Engineer: The target is a DUF3240 domain-containing protein from Colwellia.

Target sequence: MPEQVIFTLNVPTELKDDVIDNLITFTSITGFNLKKINGYSKEHSQFDIAEQVAGYRAIYQIEVLIALKEVQHLKASLNPICQPAKLKYWLTPVIESAHF

Starting binder: SNVPKDMTVILFTEDEELQRQVRRRIQEFLAEHNVEDLAMQFRYIIAENPVTGEIEKALKITVFELDGDIAGELEGTVREHVEKLGIDHEFLN

Here is the predicted structure of the unmutated complex.
Amino acid sequence: MPEQVIFTLNVPTELKDDVIDNLITFTSITGFNLKKINGYSKEHSQFDIAEQVAGYRAIYQIEVLIALKEVQHLKASLNPICQPAKLKYWLTPVIESAHF
Amino acid sequence: SNVPKDMTVILFTEDEELQRQVRRRIQEFLAEHNVEDLAMQFRYIIAENPVTGEIEKALKITVFELDGDIAGELEGTVREHVEKLGIDHEFLN
């Protein structure tokens, strides 16, 4: 089992601010990255019911380096925001994280 | 010469609400200038507060690859905002 993972979450624009504010409050991380991407996926969760407006989905991708033991706490804190929208996340194992 | 620039601000506060307000102001600026596709980075660091001289926990926020004139405008906007909020801060070049 890796000691750390990258927790990656794609968030629709309407939920972005709530997710970022939650991450700012979450105490067990050293930081996170945020990038806007455009989702042209044919696979669909159909993005949810509200996505008809633009014909594609503006999505923010958030990456959090976090200890594996803290992932359940992060998920729990995000659950009120993310579970109703059935947002997809994934974990990437980290072989090594250090400073030069 | 339109060389991209990063805008980096260090906020010397542990007040999460103040941190969120500054982040939201930055995002509002990016939306207003149609550059909300730029990447951002948030880092919780320990650094010397240039106002107090003390080593403190701080939040470093970076917006990457702004046009130089927009970077200057963002810096000015954020400076005004953090000064109104009374947040000790430092901009990095």
């Amino acid at each position: 089992m890796p000691e750390q993972v990258i927790f990656t979450l794609n968030v629709p624009t309407e939920l972005k601010d709530d997710v970022i504010d939650n991450l700012i409050t979450f105490t067990s991380i050293t930081g996170f990255n945020l990038k806007k991407i455009n989702g042209y996926s044919k696979e669909h969760s159909q993005f949810d019911i509200a996505e008809q407006v633009a014909g594609y989905r503006a999505i923010y991708q958030i990456e959090v380096l976090i200890a594996l033991k803290e992932v359940q706490h992060l998920k729990a804190s995000l659950n009120p925001i993310c579970q109703p929208a059935k947002l997809k996340y994934w974990l990437t194992p980290v072989i090594e994280s250090a400073h030069f | 010469s339109n060389v991209p620039k990063d805008m980096t601000v260090i906020l010397f506060t542990e007040d999460e609400e103040l941190q969120r307000q500054v982040r939201r102001r930055i995002q509002e600026f990016l939306a207003e200038h149609n550059v909300e596709d730029l990447a951002m980075q948030f880092r919780y660091i320990i650094a010397e507060n240039p106002v107090t001289g003390e080593i403190e926990k701080a939040l470093k926020i970076t917006v990457f690859e702004l046009d130089g004139d927009i970077a200057g405008e963002l810096e000015g906007t954020v400076r005004e905002h953090v000064e109104k909020l009374g947040i000790d801060h430092e901009f990095l070049n």

Analyst: All structures and binding effects here are computed, not measured, and may be mistaken.

Engineer: The first round changes binder E to I at position 36 and Q to T at position 41. E36 hydrogen-bonds to target Y60, and Q41 to target N33. What happens?

Analyst: Predicted affinity decreases, so the starting binder remains the parent sequence. No reliable bound structure emerges, leaving the cause and each mutation's share unclear.

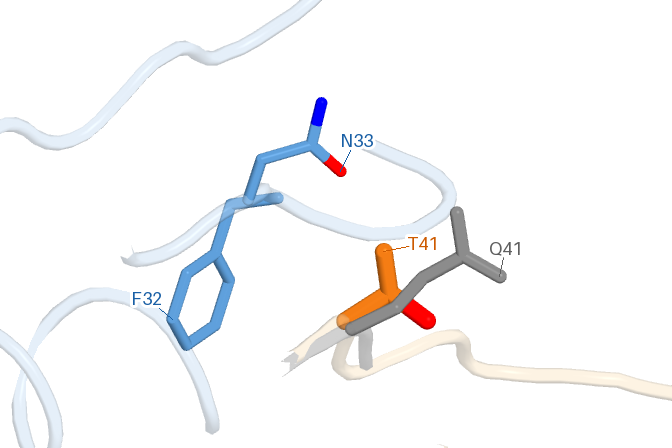
Q to T at position 41 near target F32 and N33, with the old side chain gray, the new one orange and target residues blue. In every panel, a dashed line is a polar contact in that particular model; the text follows the consensus of the predictions, so the two can differ.

Engineer: Binder R24, in the first helix, forms salt bridges with target D17 and D21. What about R to H at position 24?

Analyst: Computed binding goes down. The binder's placement is again uncertain, but a shorter, mostly neutral histidine probably serves those acids poorly.

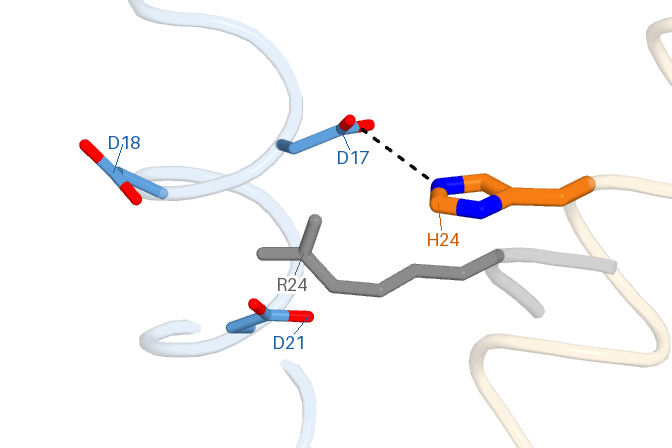
R to H at position 24, with target D17, D18 and D21.

Engineer: Next is Y to R at position 44, in the binder's second strand. The tyrosine lies against target T30 and G31, hydrogen-bonds to the I24 backbone, and pairs its own backbone with T30.

Analyst: Predicted affinity increases sharply, and this becomes the parent sequence. Arginine keeps the pairing and hydrogen-bonds to the backbones of target I24, F26 and I29. Where a helix ends in a loop, as the target's does here, carbonyl oxygens are often exposed, which likely suits a positively charged hydrogen-bond donor.

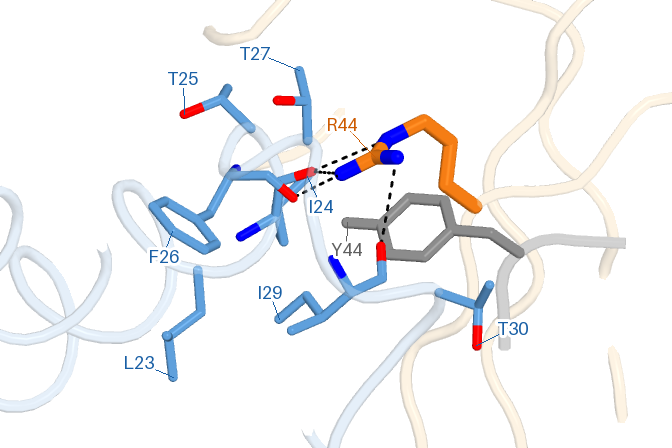
Y to R at position 44, with target I24, F26, I29 and T30.

Engineer: What about R to Y at position 23 with R to A at position 43? Binder R23 forms salt bridges with target D17 and D21 and touches I20, while binder R43 hydrogen-bonds to target T30 and touches G31.

Analyst: Together they are expected to hurt. Tyrosine keeps contact with target I20 and hydrogen-bonds to D17 but cannot form salt bridges, and alanine hardly reaches the target. Either mutation could be responsible.

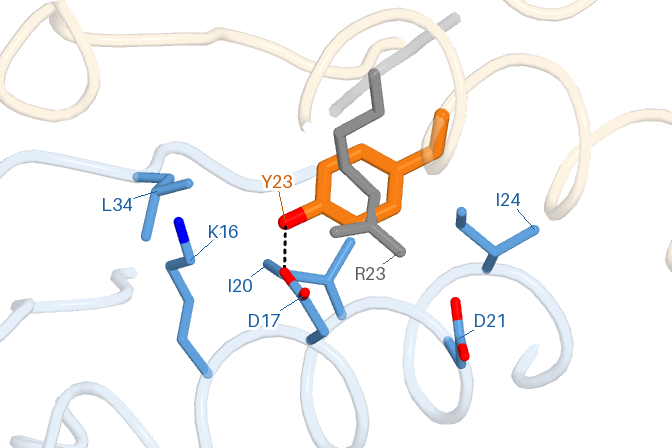
R to Y at position 23, with target D17, I20 and D21.

Engineer: And R to K at position 20, where the binder's helix has a salt bridge to target D21?

Analyst: Computed binding goes up, and the mutation is carried forward. Lysine rests against target D21 and I24 and hydrogen-bonds to T25, while binder R24 regains a salt bridge to target D21. Its slimmer tip may fit better while preserving the positive charge.

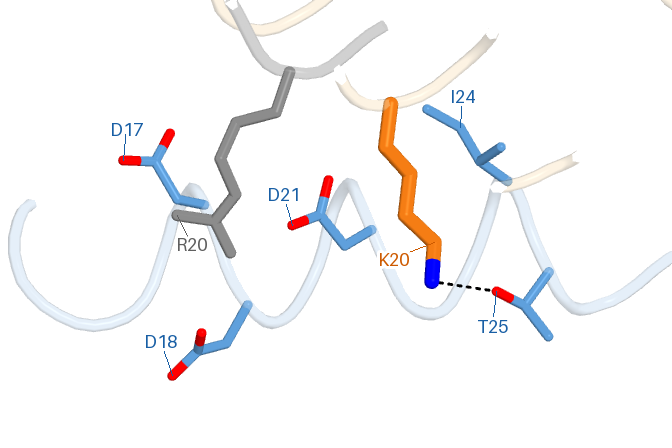
R to K at position 20, with target D21, I24 and T25.

Engineer: Binder R44 now hydrogen-bonds to the backbones of target L23, I24 and I29 and touches T27 and T30. How does R to H at position 44 fare?

Analyst: Predicted affinity decreases. Histidine retains the bond to target I24 and the contacts with T27 and T30, but loses L23 and I29. It seems too short to span the site.

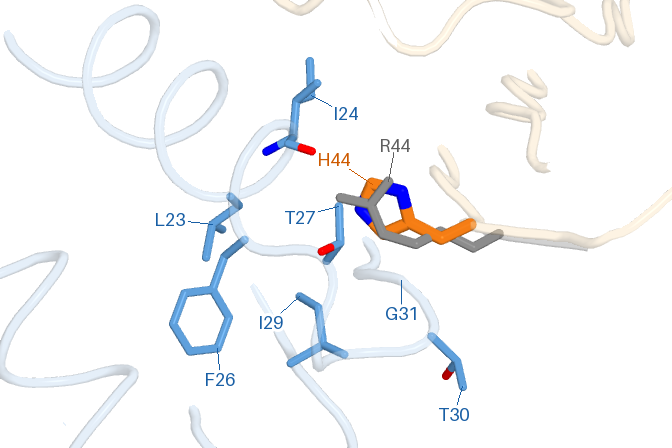
R to H at position 44, with target L23, I24, T27 and I29.

Engineer: What if that same arginine changes from R to D at position 44?

Analyst: Computed binding goes down steeply. Only the backbone pairing and packing with target T30 remain. Aspartate's side chain cannot donate hydrogen bonds to carbonyls, and its negative charge is probably unwelcome beside them.

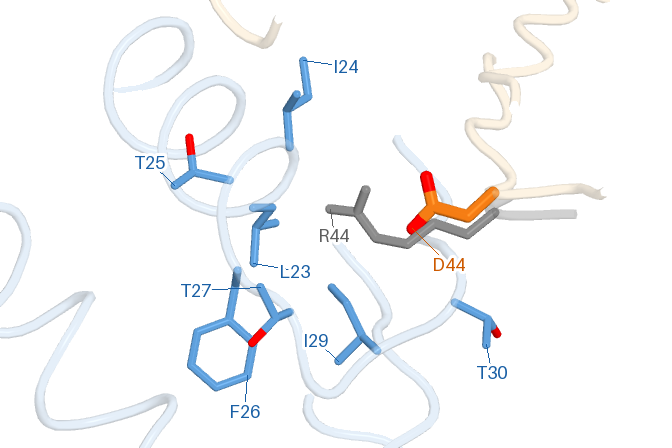
R to D at position 44, with target I24, I29 and T30.

Engineer: This round combines K to Y at position 20 with R to V at position 43. Binder K20 contacts target D21, I24 and T25, and binder R43 now hydrogen-bonds to target N33 and the F32 backbone.

Analyst: The pair is expected to hurt badly. Tyrosine lies against target D17 instead, and valine only grazes T30 and G31. Both positions lose a charge and hydrogen bonding, so the blame cannot be divided.

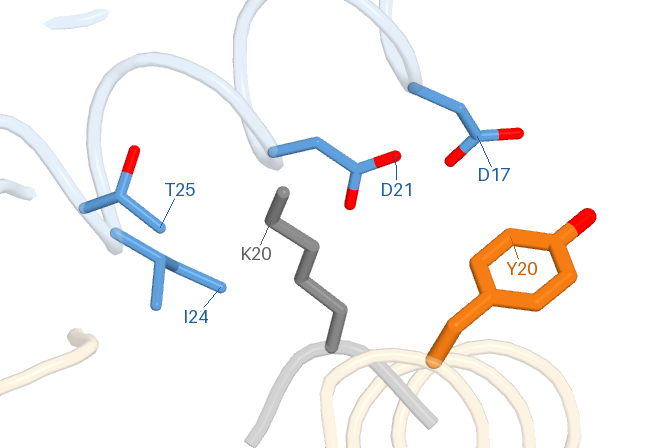
K to Y at position 20, with target D17, D21, I24 and T25.

Engineer: Suppose we take R to L at position 43 and R to M at position 44. The former arginine bonds to target F32 and N33, the latter to the backbone around the target's helix end.

Analyst: Predicted affinity decreases greatly. Leucine makes little contact. Methionine keeps the backbone pairing and nestles against target I24, I29, T30 and G31, but nonpolar packing apparently cannot replace what the arginines jointly supply.

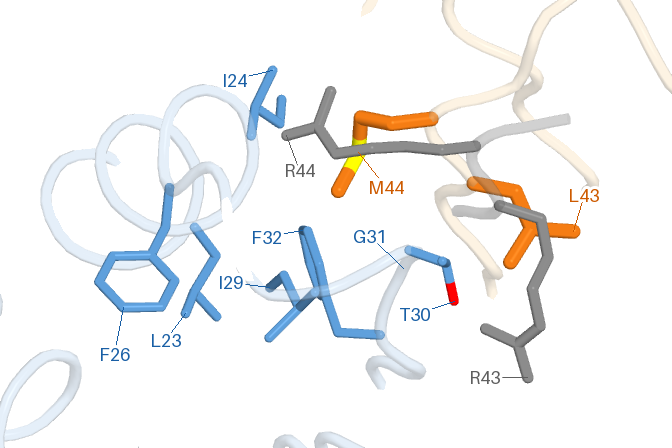
R to L at position 43 and R to M at position 44, with target I24, I29, T30 and G31.

Engineer: What does R to I at position 43 do alone, given the arginine's bonds to target F32 and N33?

Analyst: Computed binding goes down by a wide margin. Isoleucine merely brushes target T30 and G31. Position 43 therefore matters in its own right, probably through arginine's reach, charge or hydrogen bonding.

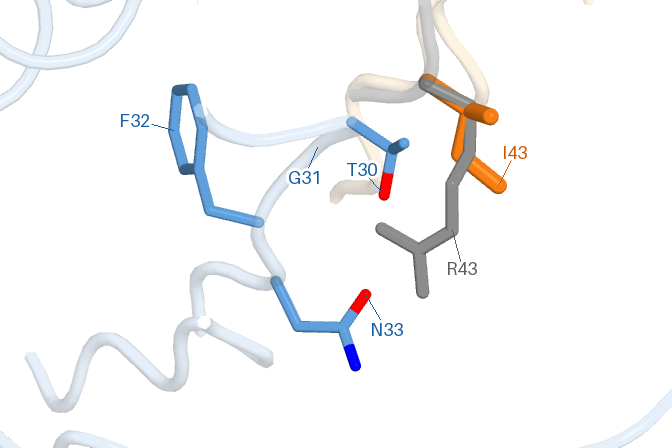
R to I at position 43, with target T30, G31, F32 and N33.

Engineer: And K to Q at position 20, where lysine touches target D21 and I24 and bonds to T25?

Analyst: There is a large decrease in predicted affinity. Glutamine still touches target D21 and I24, but bonds to the D21 backbone instead of T25. With similar packing, the missing positive charge beside an acidic helix is a likely cause.

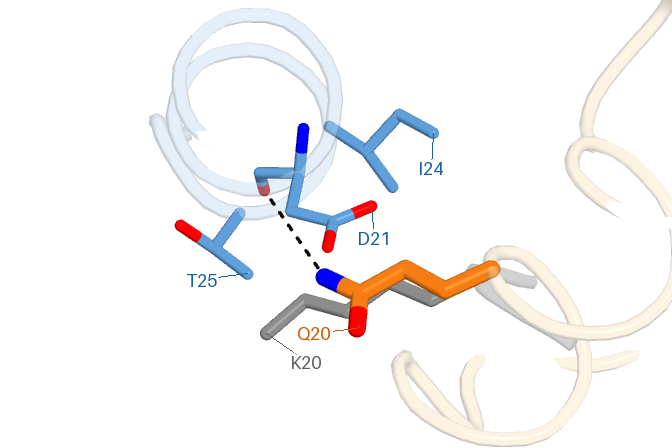
K to Q at position 20, with target D21, I24 and T25.

Engineer: Next come R to Y at position 24 and D to P at position 37. Binder R24 pairs with target D17 and D21, and binder D37, in a loop, rests on target K36.

Analyst: These are expected to hurt. Tyrosine touches target D17 without a salt bridge, and proline has no consistent contact. Lost charge pairing may contribute, though this round cannot separate the mutations.

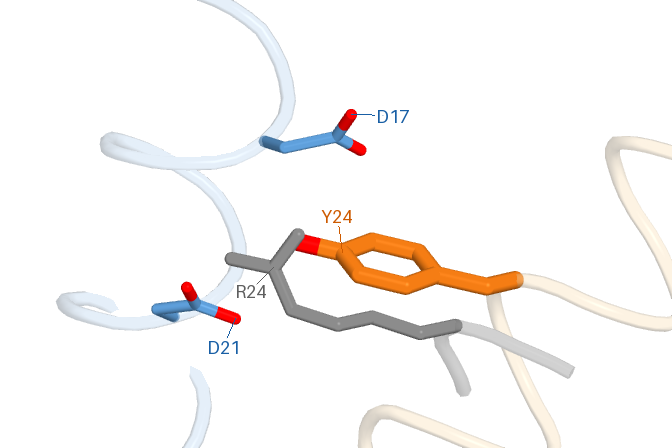
R to Y at position 24, with target D17 and D21.

Engineer: Binder R23 has salt bridges to target D17 and D21 and lies along I20 and I24. What follows from R to S at position 23?

Analyst: Computed binding goes up substantially, giving a new parent sequence. Serine scarcely meets target I20 and I24, but binder R24 gains a salt bridge to target D18, and binder Q27 now bonds to target K16 and touches D17. Removing a bulky residue may let its neighbors settle better, although binder K20 loses its bond to target T25.

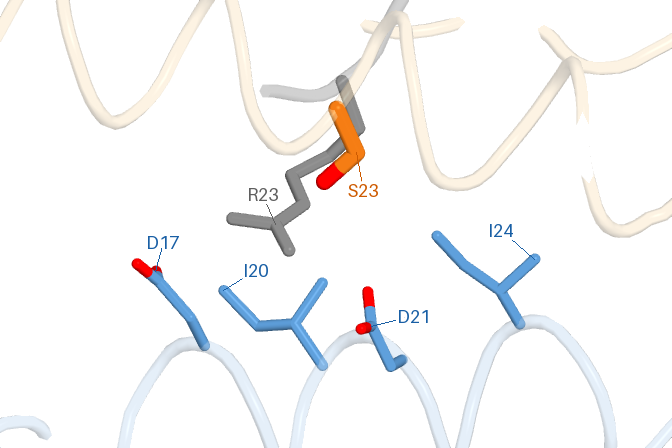
R to S at position 23, with target D17, I20, D21 and I24.

Engineer: How about F to V at position 42? The phenylalanine sits against target I20 and F32, and its backbone pairs with F32.

Analyst: Predicted affinity decreases. Valine keeps the interactions with target F32 but touches I24 in place of I20. It probably fills this hydrophobic patch less fully than a ring does.

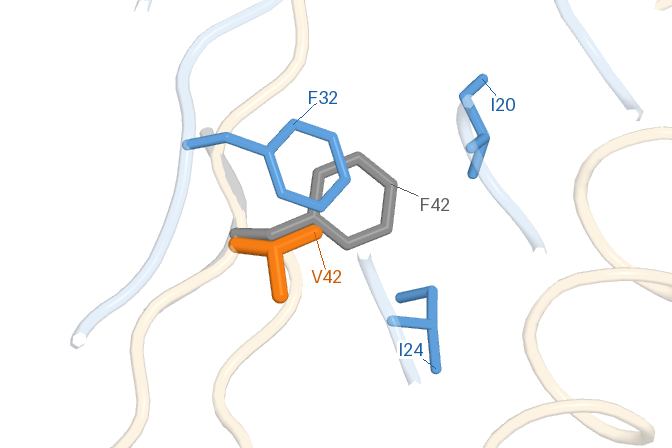
F to V at position 42, with target I20, I24 and F32.

Engineer: Binder R24 now forms salt bridges with target D17, D18 and D21. What about R to Y at position 24 by itself?

Analyst: That is expected to hurt. Tyrosine only skims target D17. As with histidine, the result suggests that this acidic cluster prefers a positive partner.

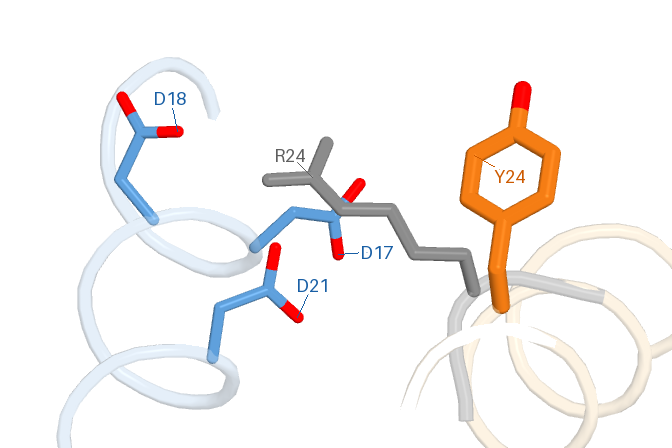
R to Y at position 24, with target D17, D18 and D21.

Engineer: This round pairs E to K at position 16 with Q to S at position 27. Binder E16 touches target T25, while binder Q27 bonds to target K16 and touches D17.

Analyst: Predicted affinity increases, and both mutations join the parent sequence. The new lysine lies against target I24 and T25, and serine hydrogen-bonds to target K16 and D17, though binder R24 loses its salt bridge to target D17. The new contacts or the more positive helix could help, but neither mutation is tested alone.

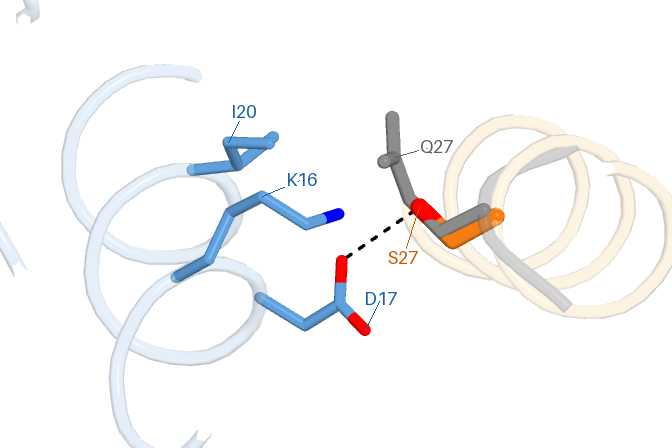
Q to S at position 27, with target K16, D17 and I20.

Engineer: Binder M40 touches target L34 and pairs with its backbone. What does M to E at position 40 do?

Analyst: Computed binding goes down sharply. Glutamate keeps both interactions, so the contacts do not explain it. Placing a charge against leucine may be costly.

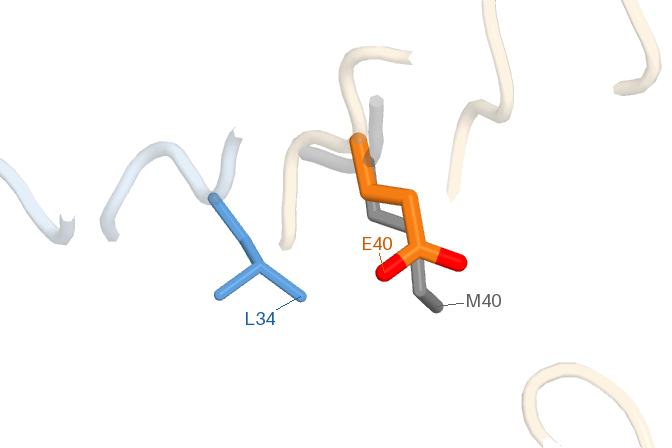
M to E at position 40, with target L34.

Engineer: And F to W at position 42, where the ring meets target I20 and F32?

Analyst: Predicted affinity is essentially unchanged, so phenylalanine stays. Tryptophan also reaches target I24 and L34, but binder M40 loses its packing against that leucine, which may cancel the gain.

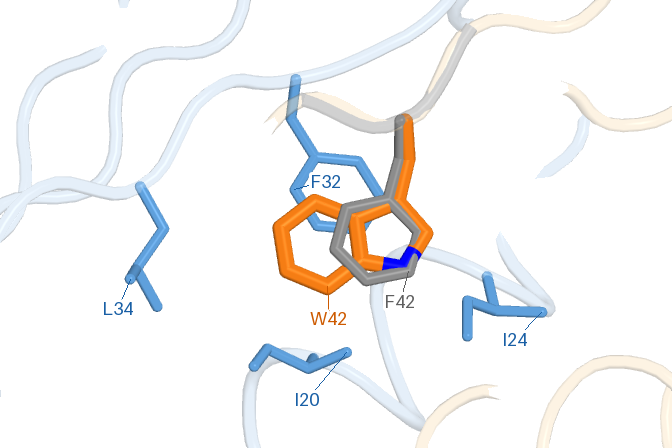
F to W at position 42, with target I20, I24, F32 and L34.

Engineer: What about Q to S at position 41, where glutamine hydrogen-bonds to target N33?

Analyst: Computed binding holds about level, and glutamine stays. Serine also bonds to target N33, so a shorter polar group appears sufficient.

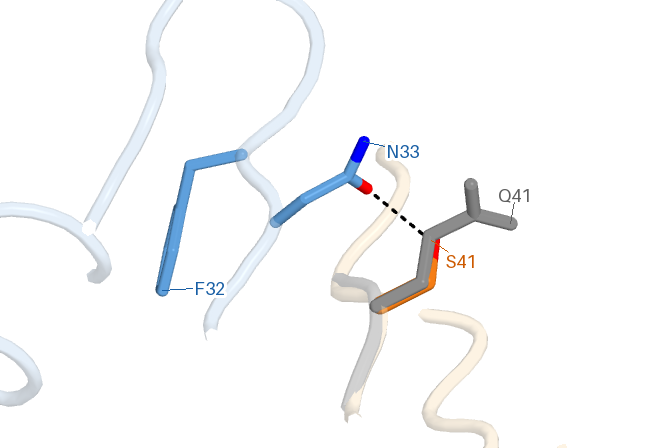
Q to S at position 41, with target F32 and N33.

Engineer: Which design ranks best overall?

Analyst: The one carrying E to K at position 16, R to K at position 20, R to S at position 23, Q to S at position 27 and Y to R at position 44. Its predicted affinity is far above the starting binder's, and its interface is modelled with confidence.

Final binder: SNVPKDMTVILFTEDKELQKQVSRRISEFLAEHNVEDLAMQFRRIIAENPVTGEIEKALKITVFELDGDIAGELEGTVREHVEKLGIDHEFLN

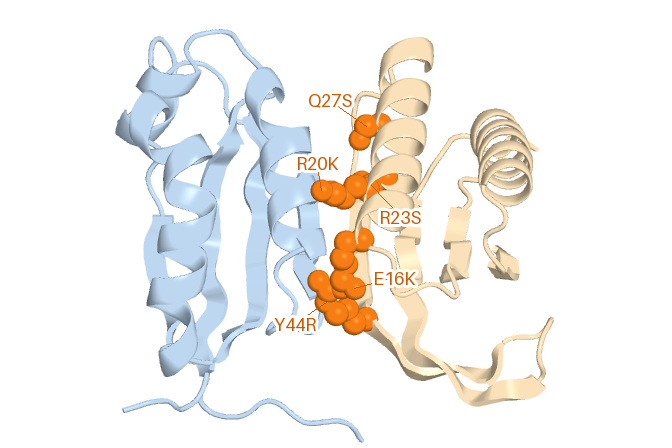
The final complex, with the target pale blue, the binder pale orange and side chains that differ from the start as orange spheres.

Engineer: So what does this target want from a binder?

Analyst: The predictions favor a strand whose backbone pairs with target L34, F32 and T30 through binder positions 40, 42 and 44. Arginine does best at 44, bonding to the backbone where the target's helix ends, while tyrosine, histidine and aspartate fall short. Position 42 favors an aromatic ring over valine, 40 favors methionine over an acid, and 41 accepts glutamine or serine. Keep arginine at 43 and avoid nonpolar replacements, even though it is not among the final model's main contacts.

On the binder's helix, the predictions favor lysine at 20 and arginine at 24, facing the acidic patch of target D17, D18 and D21. Avoid neutral residues at either position. Placement seems to matter more than total charge, since a small serine at 23 does much better than arginine. Lysine at 16 and serine at 27 are favored as a pair, at opposite ends of the helix contact.